Side-chain changes in a minibinder for prostamide/prostaglandin F synthase

The target is prostamide/prostaglandin F synthase from Pterygota.

Target sequence: MVDLTNISQNKIKNLTTGEVVPLESLWKDQTVVIVFFRRWGCMLCRVWAKEVSAIADLLKEHNVKLIGVGVEDFDSQEFVDGKFFKGELYVDIDKKTYAGLGFKRYNYFSVIASLFSGESRAAINKGRELKVSGNYKGDGLQNGGALVVKEGGKLLYSFKQDGPAQHVKNSKFLEVLGIPIPANIDEKTG

Starting binder sequence: GFFNLPAAQLIRVLEKFVEEEIDKQPDFFYDGFIDFVEYLREDYDDLTPEERRAFERILRELRRRR

Predicted structure:
Amino acid sequence: MVDLTNISQNKIKNLTTGEVVPLESLWKDQTVVIVFFRRWGCMLCRVWAKEVSAIADLLKEHNVKLIGVGVEDFDSQEFVDGKFFKGELYVDIDKKTYAGLGFKRYNYFSVIASLFSGESRAAINKGRELKVSGNYKGDGLQNGGALVVKEGGKLLYSFKQDGPAQHVKNSKFLEVLGIPIPANIDEKTG
Amino acid sequence: GFFNLPAAQLIRVLEKFVEEEIDKQPDFFYDGFIDFVEYLREDYDDLTPEERRAFERILRELRRRR
Repeated sequence: MVDLTNISQNKIKNLTTGEVVPLESLWKDQTVVIVFFRRWGCMLCRVWAKEVSAIADLLKEHNVKLIGVGVEDFDSQEFVDGKFFKGELYVDIDKKTYAGLGFKRYNYFSVIASLFSGESRAAINKGRELKVSGNYKGDGLQNGGALVVKEGGKLLYSFKQDGPAQHVKNSKFLEVLGIPIPANIDEKTG
Repeated sequence: GFFNLPAAQLIRVLEKFVEEEIDKQPDFFYDGFIDFVEYLREDYDDLTPEERRAFERILRELRRRR
């Protein structure tokens, strides 16, 4: 089980308010689902944001907060303006949380191989159907992940991406939280 | 651009990938990769003639291998 104490004091900035807080503030008073996105211009990250947003209201009904964190501030406004994500959005301004959580960083060969893999082709087709666009700007070598953290800081679930197309299914988040899983929830976007 | 790489550096990355890694990829990889290289050639502003020729060489090699 990953120990969150090593990264709990890392500073994050709320993209809406500009407030800078330590990372642990996200779970101090409330159980949280946190998605750590790749770069803001990533089409597949925007798709994941829309996918997880399908459970935003359900999480709220169960007093669980939905949080998105980005690796860098660059290009963040376009993501916000695109309304891809229904949770609160932050950026990791200390720039060391992804490494501290052990999230993978690719070299250029691995990124290129991953972008045109069979898994990525299927995910890109889904993005096109949803009319989600993207670009190749920013730090494209950093992969993301997800956490589910119980109020007070107990880690319930962690996920490290091994490629831009790897997303946690909504049913997995709900299972970890003990929330009944609605029909077809993994096929919906918010 | 591609993840903030200048065109010259991207070209070196693509050349080495074709030399060292392309044969490890499944056959369907080629179509997507060719489209990607074509897109990048058009997306970079102000390619030098040398850089444009390098993109064309990469594309010819990929198409020959497909």

All structures and binding effects described here are predicted by computation, and none is measured in a laboratory.

Candidate 1. The starting binder, which is the first baseline, receives p.Phe3Tyr, p.Val13Ser and p.Phe17Met. Its loop residue Phe3 touches target Arg39, Tyr108, Val111, Tyr136 and Gly140. In helix 1, Val13 meets target Tyr108 and Phe109, and Phe17 meets target Phe109, Ile112 and Ala113. Predicted affinity is far lower, and the baseline stays. No reliable binding arrangement emerges. Losing nonpolar bulk opposite a greasy target helix may be the cause, but the changes cannot be judged separately.

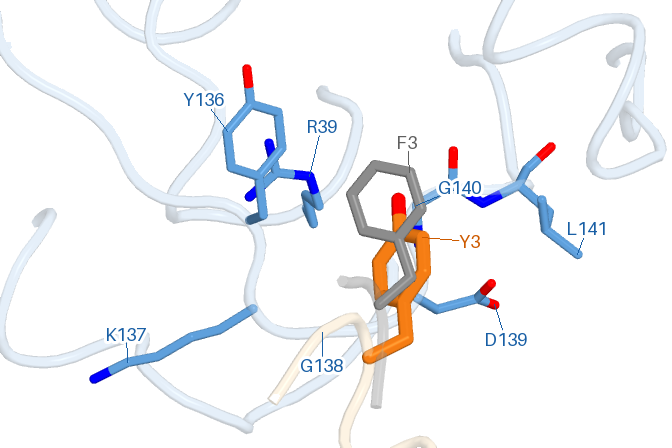
The p.Phe3Tyr change near target Arg39, Tyr136 and Gly140, with the old side chain gray, the new one orange and target residues blue. Only one of the repeated predictions is pictured each time, with dashes for its possible hydrogen bonds; the discussion ignores those that don't recur across predictions.

Candidate 2. Next come p.Phe2Leu, p.Phe29Glu and p.Phe36Tyr. Among the binder's loop residues, Phe2 touches target Tyr108 and Tyr136, and Phe29 touches target Ile112, Ala113 and Phe116. Phe36, in helix 2, lies against target Phe116 and Tyr136. Predicted affinity is about the same, so the baseline is kept. Leu2 meets target Leu115 and Gly140, Tyr36 retains the old partners, and Glu29 reaches target Arg121 and forms a backbone hydrogen bond with target Phe116. Binder Phe3 loses its backbone bond to target Tyr136, so gains and losses may cancel.

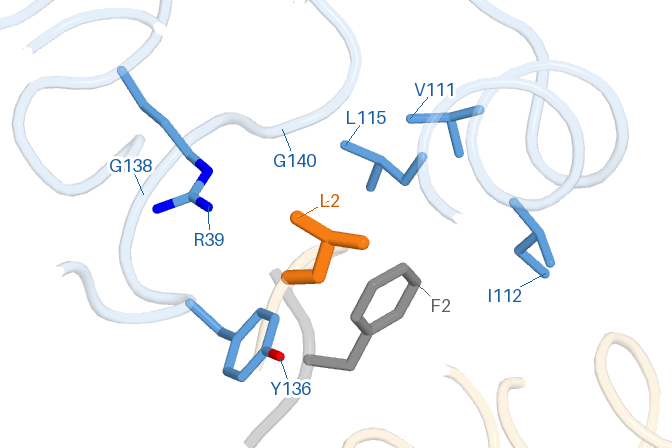
The p.Phe2Leu change with target Val111, Leu115, Tyr136 and Gly140.

Candidate 3. On its own, p.Phe29Asp replaces the binder ring that touches target Ile112, Ala113 and Phe116. The modelled interface improves, and this becomes the baseline. The binder shifts, with Asp29 contacting target Phe116 and Arg121 and bonding backbone to backbone with the former. Binder Phe2 gains a backbone bond to target Gly140, while Phe3 loses its bond to target Tyr136. A short acid plausibly suits the positive arginine nearby, though the repositioning may also contribute.

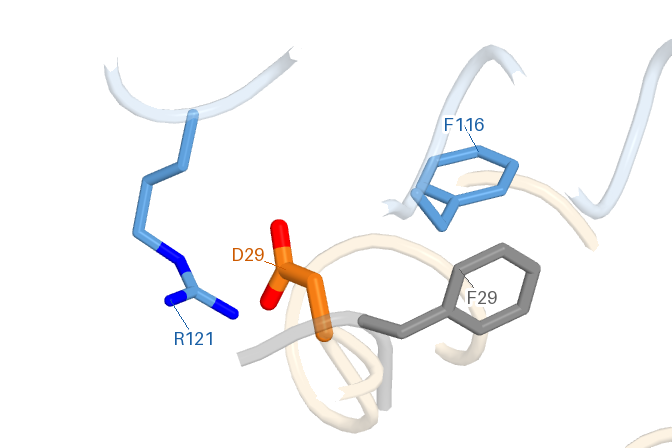
The p.Phe29Asp change beside target Phe116 and Arg121.

Candidate 4. This candidate combines p.Lys16Arg, p.Phe17Tyr and p.Phe33Met. In helix 1, Lys16 touches target Phe109, and Phe17 touches target Phe109, Ile112 and Ala113. In helix 2, Phe33 meets target Ile112 and Phe116. The combination is predicted to strengthen binding, and all three changes enter the baseline. Arg16 and Tyr17 keep their predecessors' partners, while Met33 retains only target Phe116. The binder moves again, bringing its Phe2 against target Tyr108 and Ile112, and its Asp29 now forms a salt bridge with target Arg121. A flexible methionine may let the surfaces settle together, but no single change can take the credit.

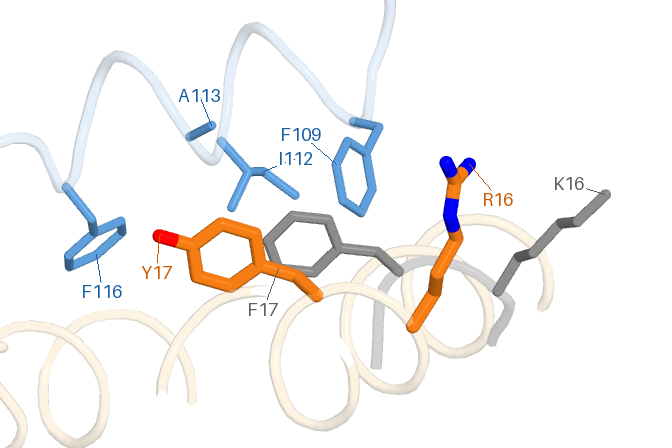
The p.Phe17Tyr and p.Lys16Arg changes with target Phe109, Ile112 and Ala113.

Candidate 5. With p.Asp29Lys, a positive side chain replaces the binder's loop acid that pairs with target Arg121. The modelled interaction gets much weaker, and Asp29 is retained. Lys29 makes no lasting contact with the target. The likely reason is that an attraction is lost and two positive charges are placed near each other.

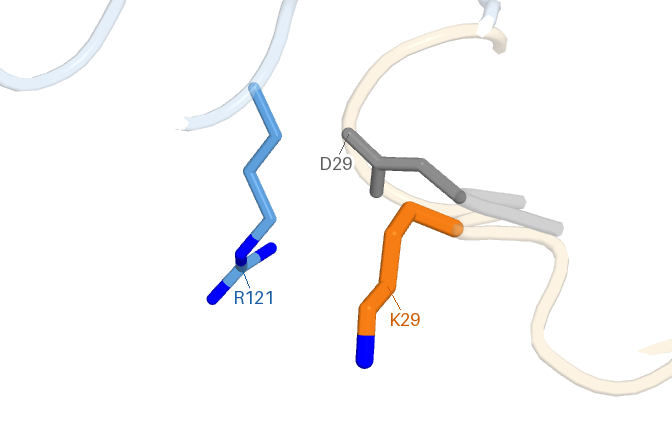
The p.Asp29Lys change and target Arg121.

Candidate 6. The changes are p.Leu5Met, p.Tyr17Met and p.Met33Gly. The binder's loop residue Leu5 rests on target Tyr108, Tyr17 covers target Phe109, Ile112 and Ala113, and Met33 touches target Phe116. Together they are expected to reduce affinity sharply and are dropped. The binder cannot be placed with confidence. Glycine offers no side chain and tends to destabilize helices, so it is one suspect, as is the loss of the ring at position 17.

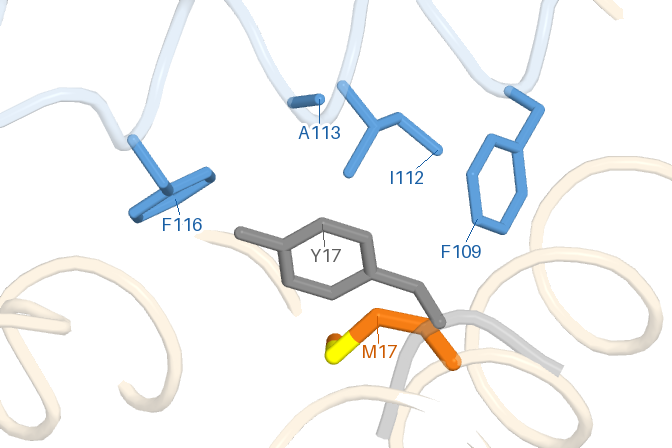
The p.Tyr17Met change opposite target Phe109, Ile112 and Ala113.

Candidate 7. Here p.Leu5Arg and p.Leu10Phe accompany p.Phe36Tyr. Binder Leu5 touches target Tyr108, Leu10 in helix 1 grazes target Ile112, and Phe36 meets target Phe116 and Tyr136. Predicted affinity is much lower, leaving the baseline in place. The position of the binder is too uncertain to assign contacts. Because Tyr36 is tolerated in candidate 2, the charge at position 5 or the bulk at position 10 seems the likelier cause, although the surrounding sequence differs.

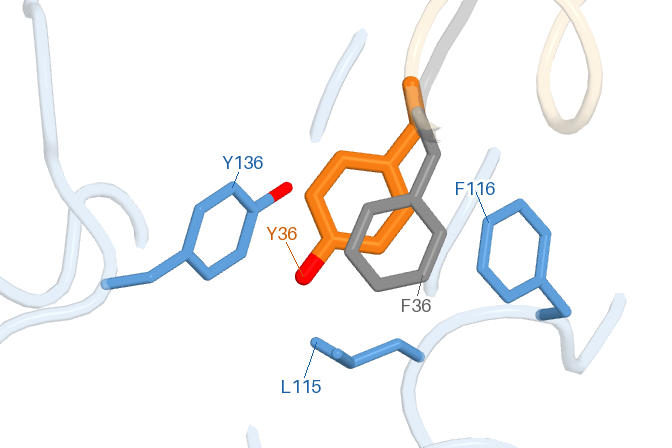
The p.Phe36Tyr change with target Leu115, Phe116 and Tyr136.

Candidate 8. The binder receives p.Leu10Gln, p.Phe36Val and p.Tyr39Ile. Leu10 lies at the edge of target Ile112, while in helix 2 Phe36 touches target Phe116 and Tyr136, and Tyr39 touches target Tyr136. The modelled interface deteriorates severely, and the set is discarded. No dependable complex is obtained. Two rings give way to shorter, branched side chains that may fail to reach the target's aromatics, and the polar Gln10 could also disturb the binder's fold.

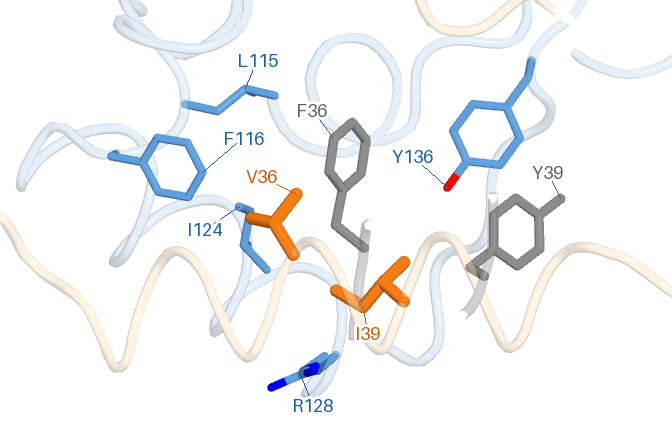
The p.Phe36Val and p.Tyr39Ile changes near target Phe116 and Tyr136.

Candidate 9. The single change p.Phe28Leu alters a binder loop residue that lies against target Phe116. It is predicted to weaken binding, so Phe28 stays. Leu28 still touches target Phe116, but the binder shifts. Its Phe2 leaves target Tyr108 and Ile112 for target Arg39 and Gly140. Contact between two rings may seat the binder better than leucine can.

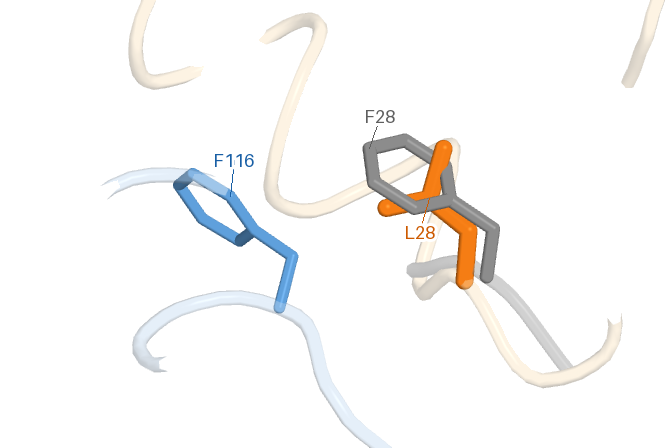
The p.Phe28Leu change next to target Phe116.

Candidate 10. This set comprises p.Val13Ile, p.Tyr17Ser and p.Asp29Glu. Binder Val13 touches target Tyr108, Phe109 and Ile112, Tyr17 touches target Phe109, Ile112 and Ala113, and Asp29 pairs with target Arg121. Expected affinity falls steeply, and the baseline holds. The prediction settles on no trustworthy arrangement. Ile13 and Glu29 preserve the old chemistry, so the small, polar Ser17 is the leading suspect, though it is not tested alone.

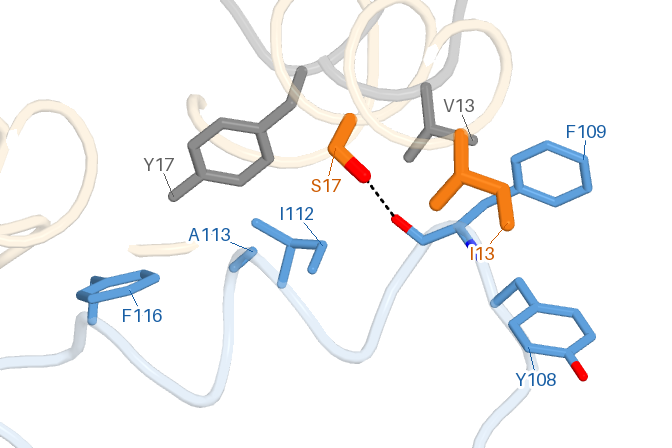
The p.Tyr17Ser and p.Val13Ile changes facing target Tyr108, Phe109, Ile112 and Ala113.

Candidate 11. The changes p.Arg16Phe, p.Glu20Val and p.Leu40Val are made together. In helix 1, Arg16 touches target Phe109 and Glu20 only brushes it. In helix 2, Leu40 has slight contact with target Tyr136. The modelled interaction gets far weaker, and none is kept. Phe16 still meets target Phe109, Val20 has no persistent partner, and Val40 rests against target Tyr136. The salt bridge from binder Asp29 to target Arg121 disappears, which may contribute, but the local contacts do not explain so large a loss.

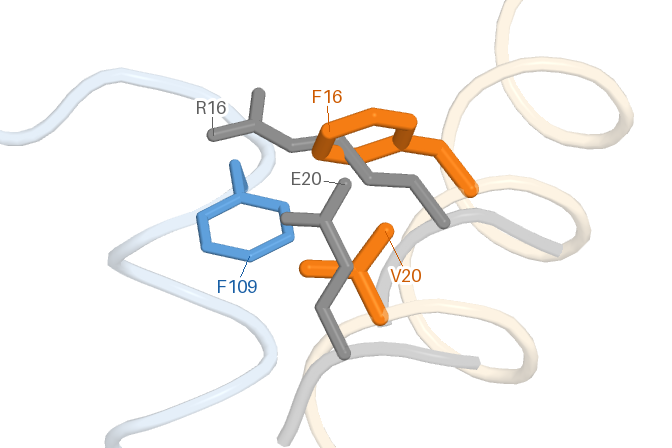
The p.Arg16Phe and p.Glu20Val changes around target Phe109.

Candidate 12. In helix 1, p.Glu21Ala shortens a binder side chain that touches target Phe109. Predicted affinity is essentially unchanged, and the baseline keeps Glu21. Ala21 hardly reaches the target ring, suggesting that this contact between an acid and a nonpolar surface contributes little.

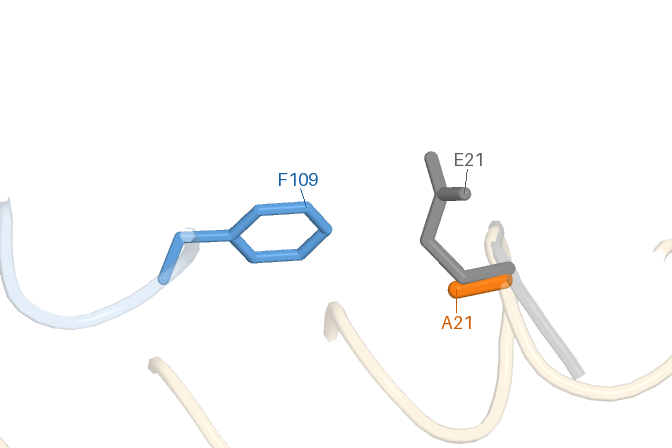
The p.Glu21Ala change and target Phe109.

Candidate 13. The change p.Phe3Thr affects the binder's N-terminal loop. In this baseline, Phe3 touches target Arg39, Tyr136, Lys137 and Gly140, and its backbone hydrogen-bonds to target Tyr108 and to the backbone of target Tyr136. The change is predicted to weaken binding greatly and is rejected. Thr3 has no stable partner, binder Phe2 and Val13 lose target Ile112, and the salt bridge to target Arg121 breaks. The large ring probably anchors the loop and holds its backbone in position for bonding.

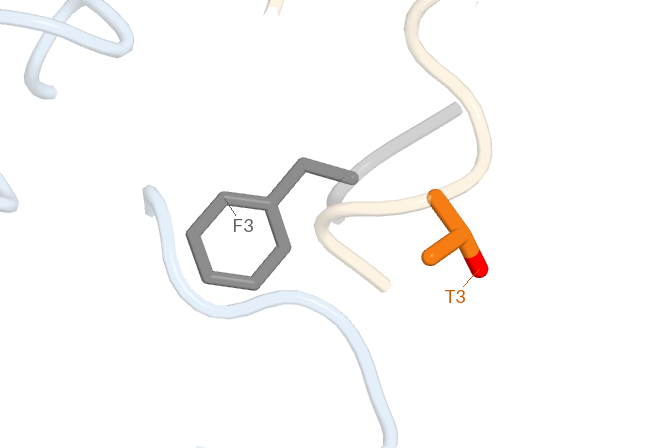
Close-up of the p.Phe3Thr change in the binder.

Candidate 14. With p.Leu40Phe, a ring replaces the helix 2 leucine that skims target Tyr136. The modelled interface is about as good as before, and the baseline is unchanged. Phe40 makes fuller contact with target Tyr136, but binder Tyr39 loses it. One aromatic contact appears simply to replace another.

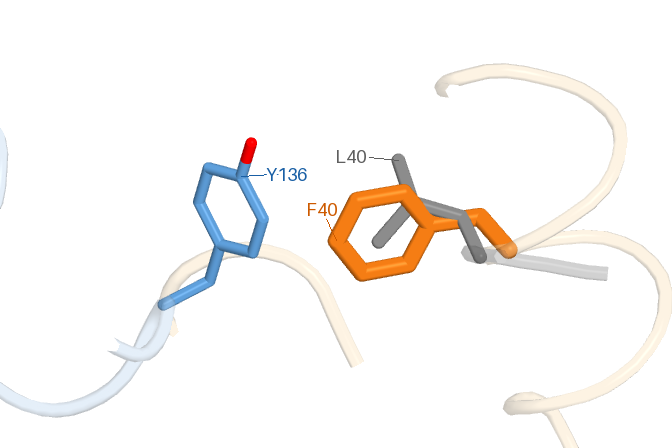
The p.Leu40Phe change near target Tyr136.

Candidate 15. The change p.Val13Phe enlarges the helix 1 residue nestled against target Tyr108, Phe109 and Ile112. Predicted affinity is far lower, so Val13 remains. Phe13 keeps target Tyr108 and Phe109 but loses Ile112. Binder Phe2 also loses target Ile112, and Phe3 loses its hydrogen bond to target Tyr108. The ring is probably too large for this spot and displaces the neighboring loop.

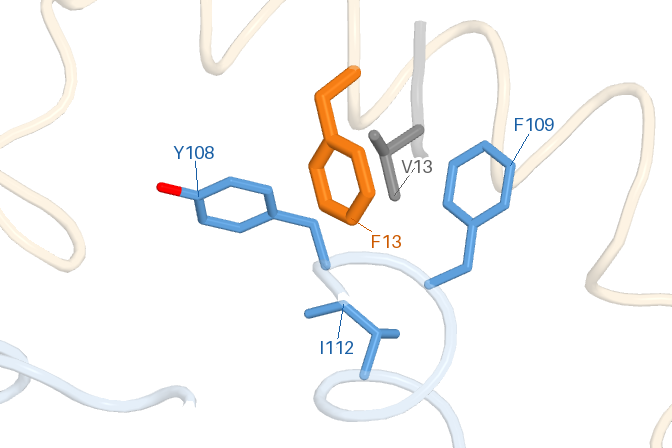
The p.Val13Phe change with target Tyr108, Phe109 and Ile112.

Candidate 16. This candidate joins p.Leu10His, p.Asp29Asn and p.Leu40Ile. Binder Leu10 and Leu40 lightly touch target Ile112 and Tyr136, respectively, and Asp29 forms the salt bridge with target Arg121. The changes are expected to reduce affinity substantially and are not adopted. In a shifted complex, His10 hydrogen-bonds to target Tyr108, which Ile40 just grazes. Neutral Asn29 touches target Phe116 and Arg121, while binder Asp27 takes over the salt bridge. Binder Phe2 loses target Ile112 and Leu115, so the new polar contacts may not repay the lost nonpolar ones.

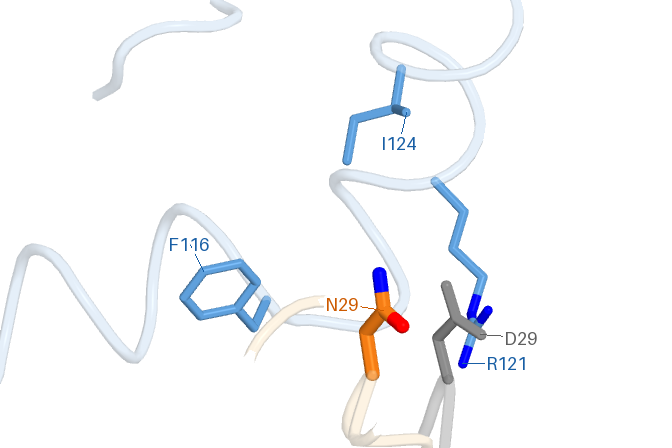
The p.Asp29Asn change with target Phe116, Arg121 and Ile124.

Candidate 17. The binder receives p.Leu5Gln, p.Leu14Asn and p.Tyr17Arg. Leu5 touches target Tyr108, Leu14 in helix 1 brushes target Ile112, and Tyr17 covers target Phe109, Ile112 and Ala113. The modelled interface deteriorates drastically, and the baseline stands. No credible placement is found. Each change puts a polar or charged group opposite largely nonpolar target residues, which plausibly explains their joint effect.

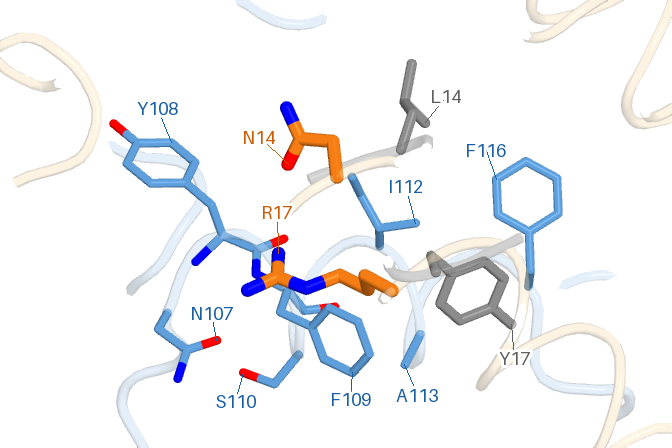
The p.Tyr17Arg and p.Leu14Asn changes facing target Phe109, Ile112 and Ala113.

The best design overall is candidate 4, which carries p.Lys16Arg, p.Phe17Tyr, p.Phe29Asp and p.Phe33Met. Its predicted affinity is far higher than that of the starting binder, and its interface is modelled with confidence.

Final binder sequence: GFFNLPAAQLIRVLERYVEEEIDKQPDFDYDGMIDFVEYLREDYDDLTPEERRAFERILRELRRRR

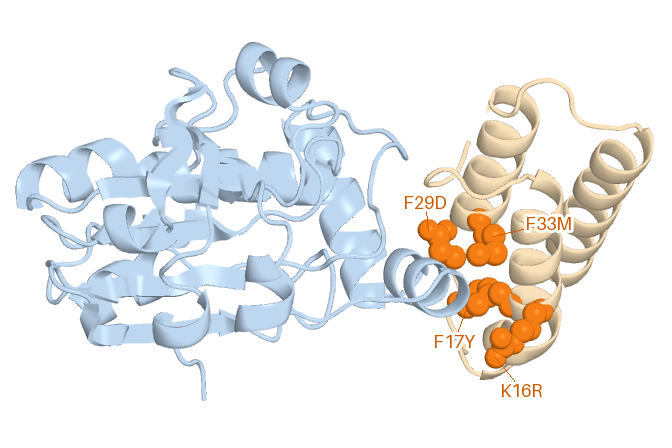
The whole final complex, with the target pale blue, the binder pale orange and side chains that differ from the start shown as orange spheres.

The predictions favor a binder that covers the target's nonpolar helical surface from Tyr108 to Phe116, grips the loop around target Tyr136 and offers a negative charge to target Arg121. Single changes give the clearest guidance. Binder position 3 favors a large ring against that loop, position 13 a compact nonpolar residue such as valine, position 28 phenylalanine over leucine, and position 29 aspartate.

The evidence elsewhere comes from combined changes and is less certain. It favors keeping binder Phe2 and Leu5 against target Tyr108, Arg16 against target Phe109, an aromatic residue at position 17 over target Phe109, Ile112 and Ala113, and Met33 against target Phe116. Rings at binder positions 36 and 39 appear to suit target Tyr136. There is some freedom at the edges, where binder Ala21 and Phe40 each leave predicted affinity about the same.

The predictions argue against a small polar residue at binder position 3, a bulky ring at position 13, a positive charge at position 29 and, more tentatively, small or charged replacements for the nonpolar side chains facing the target helix.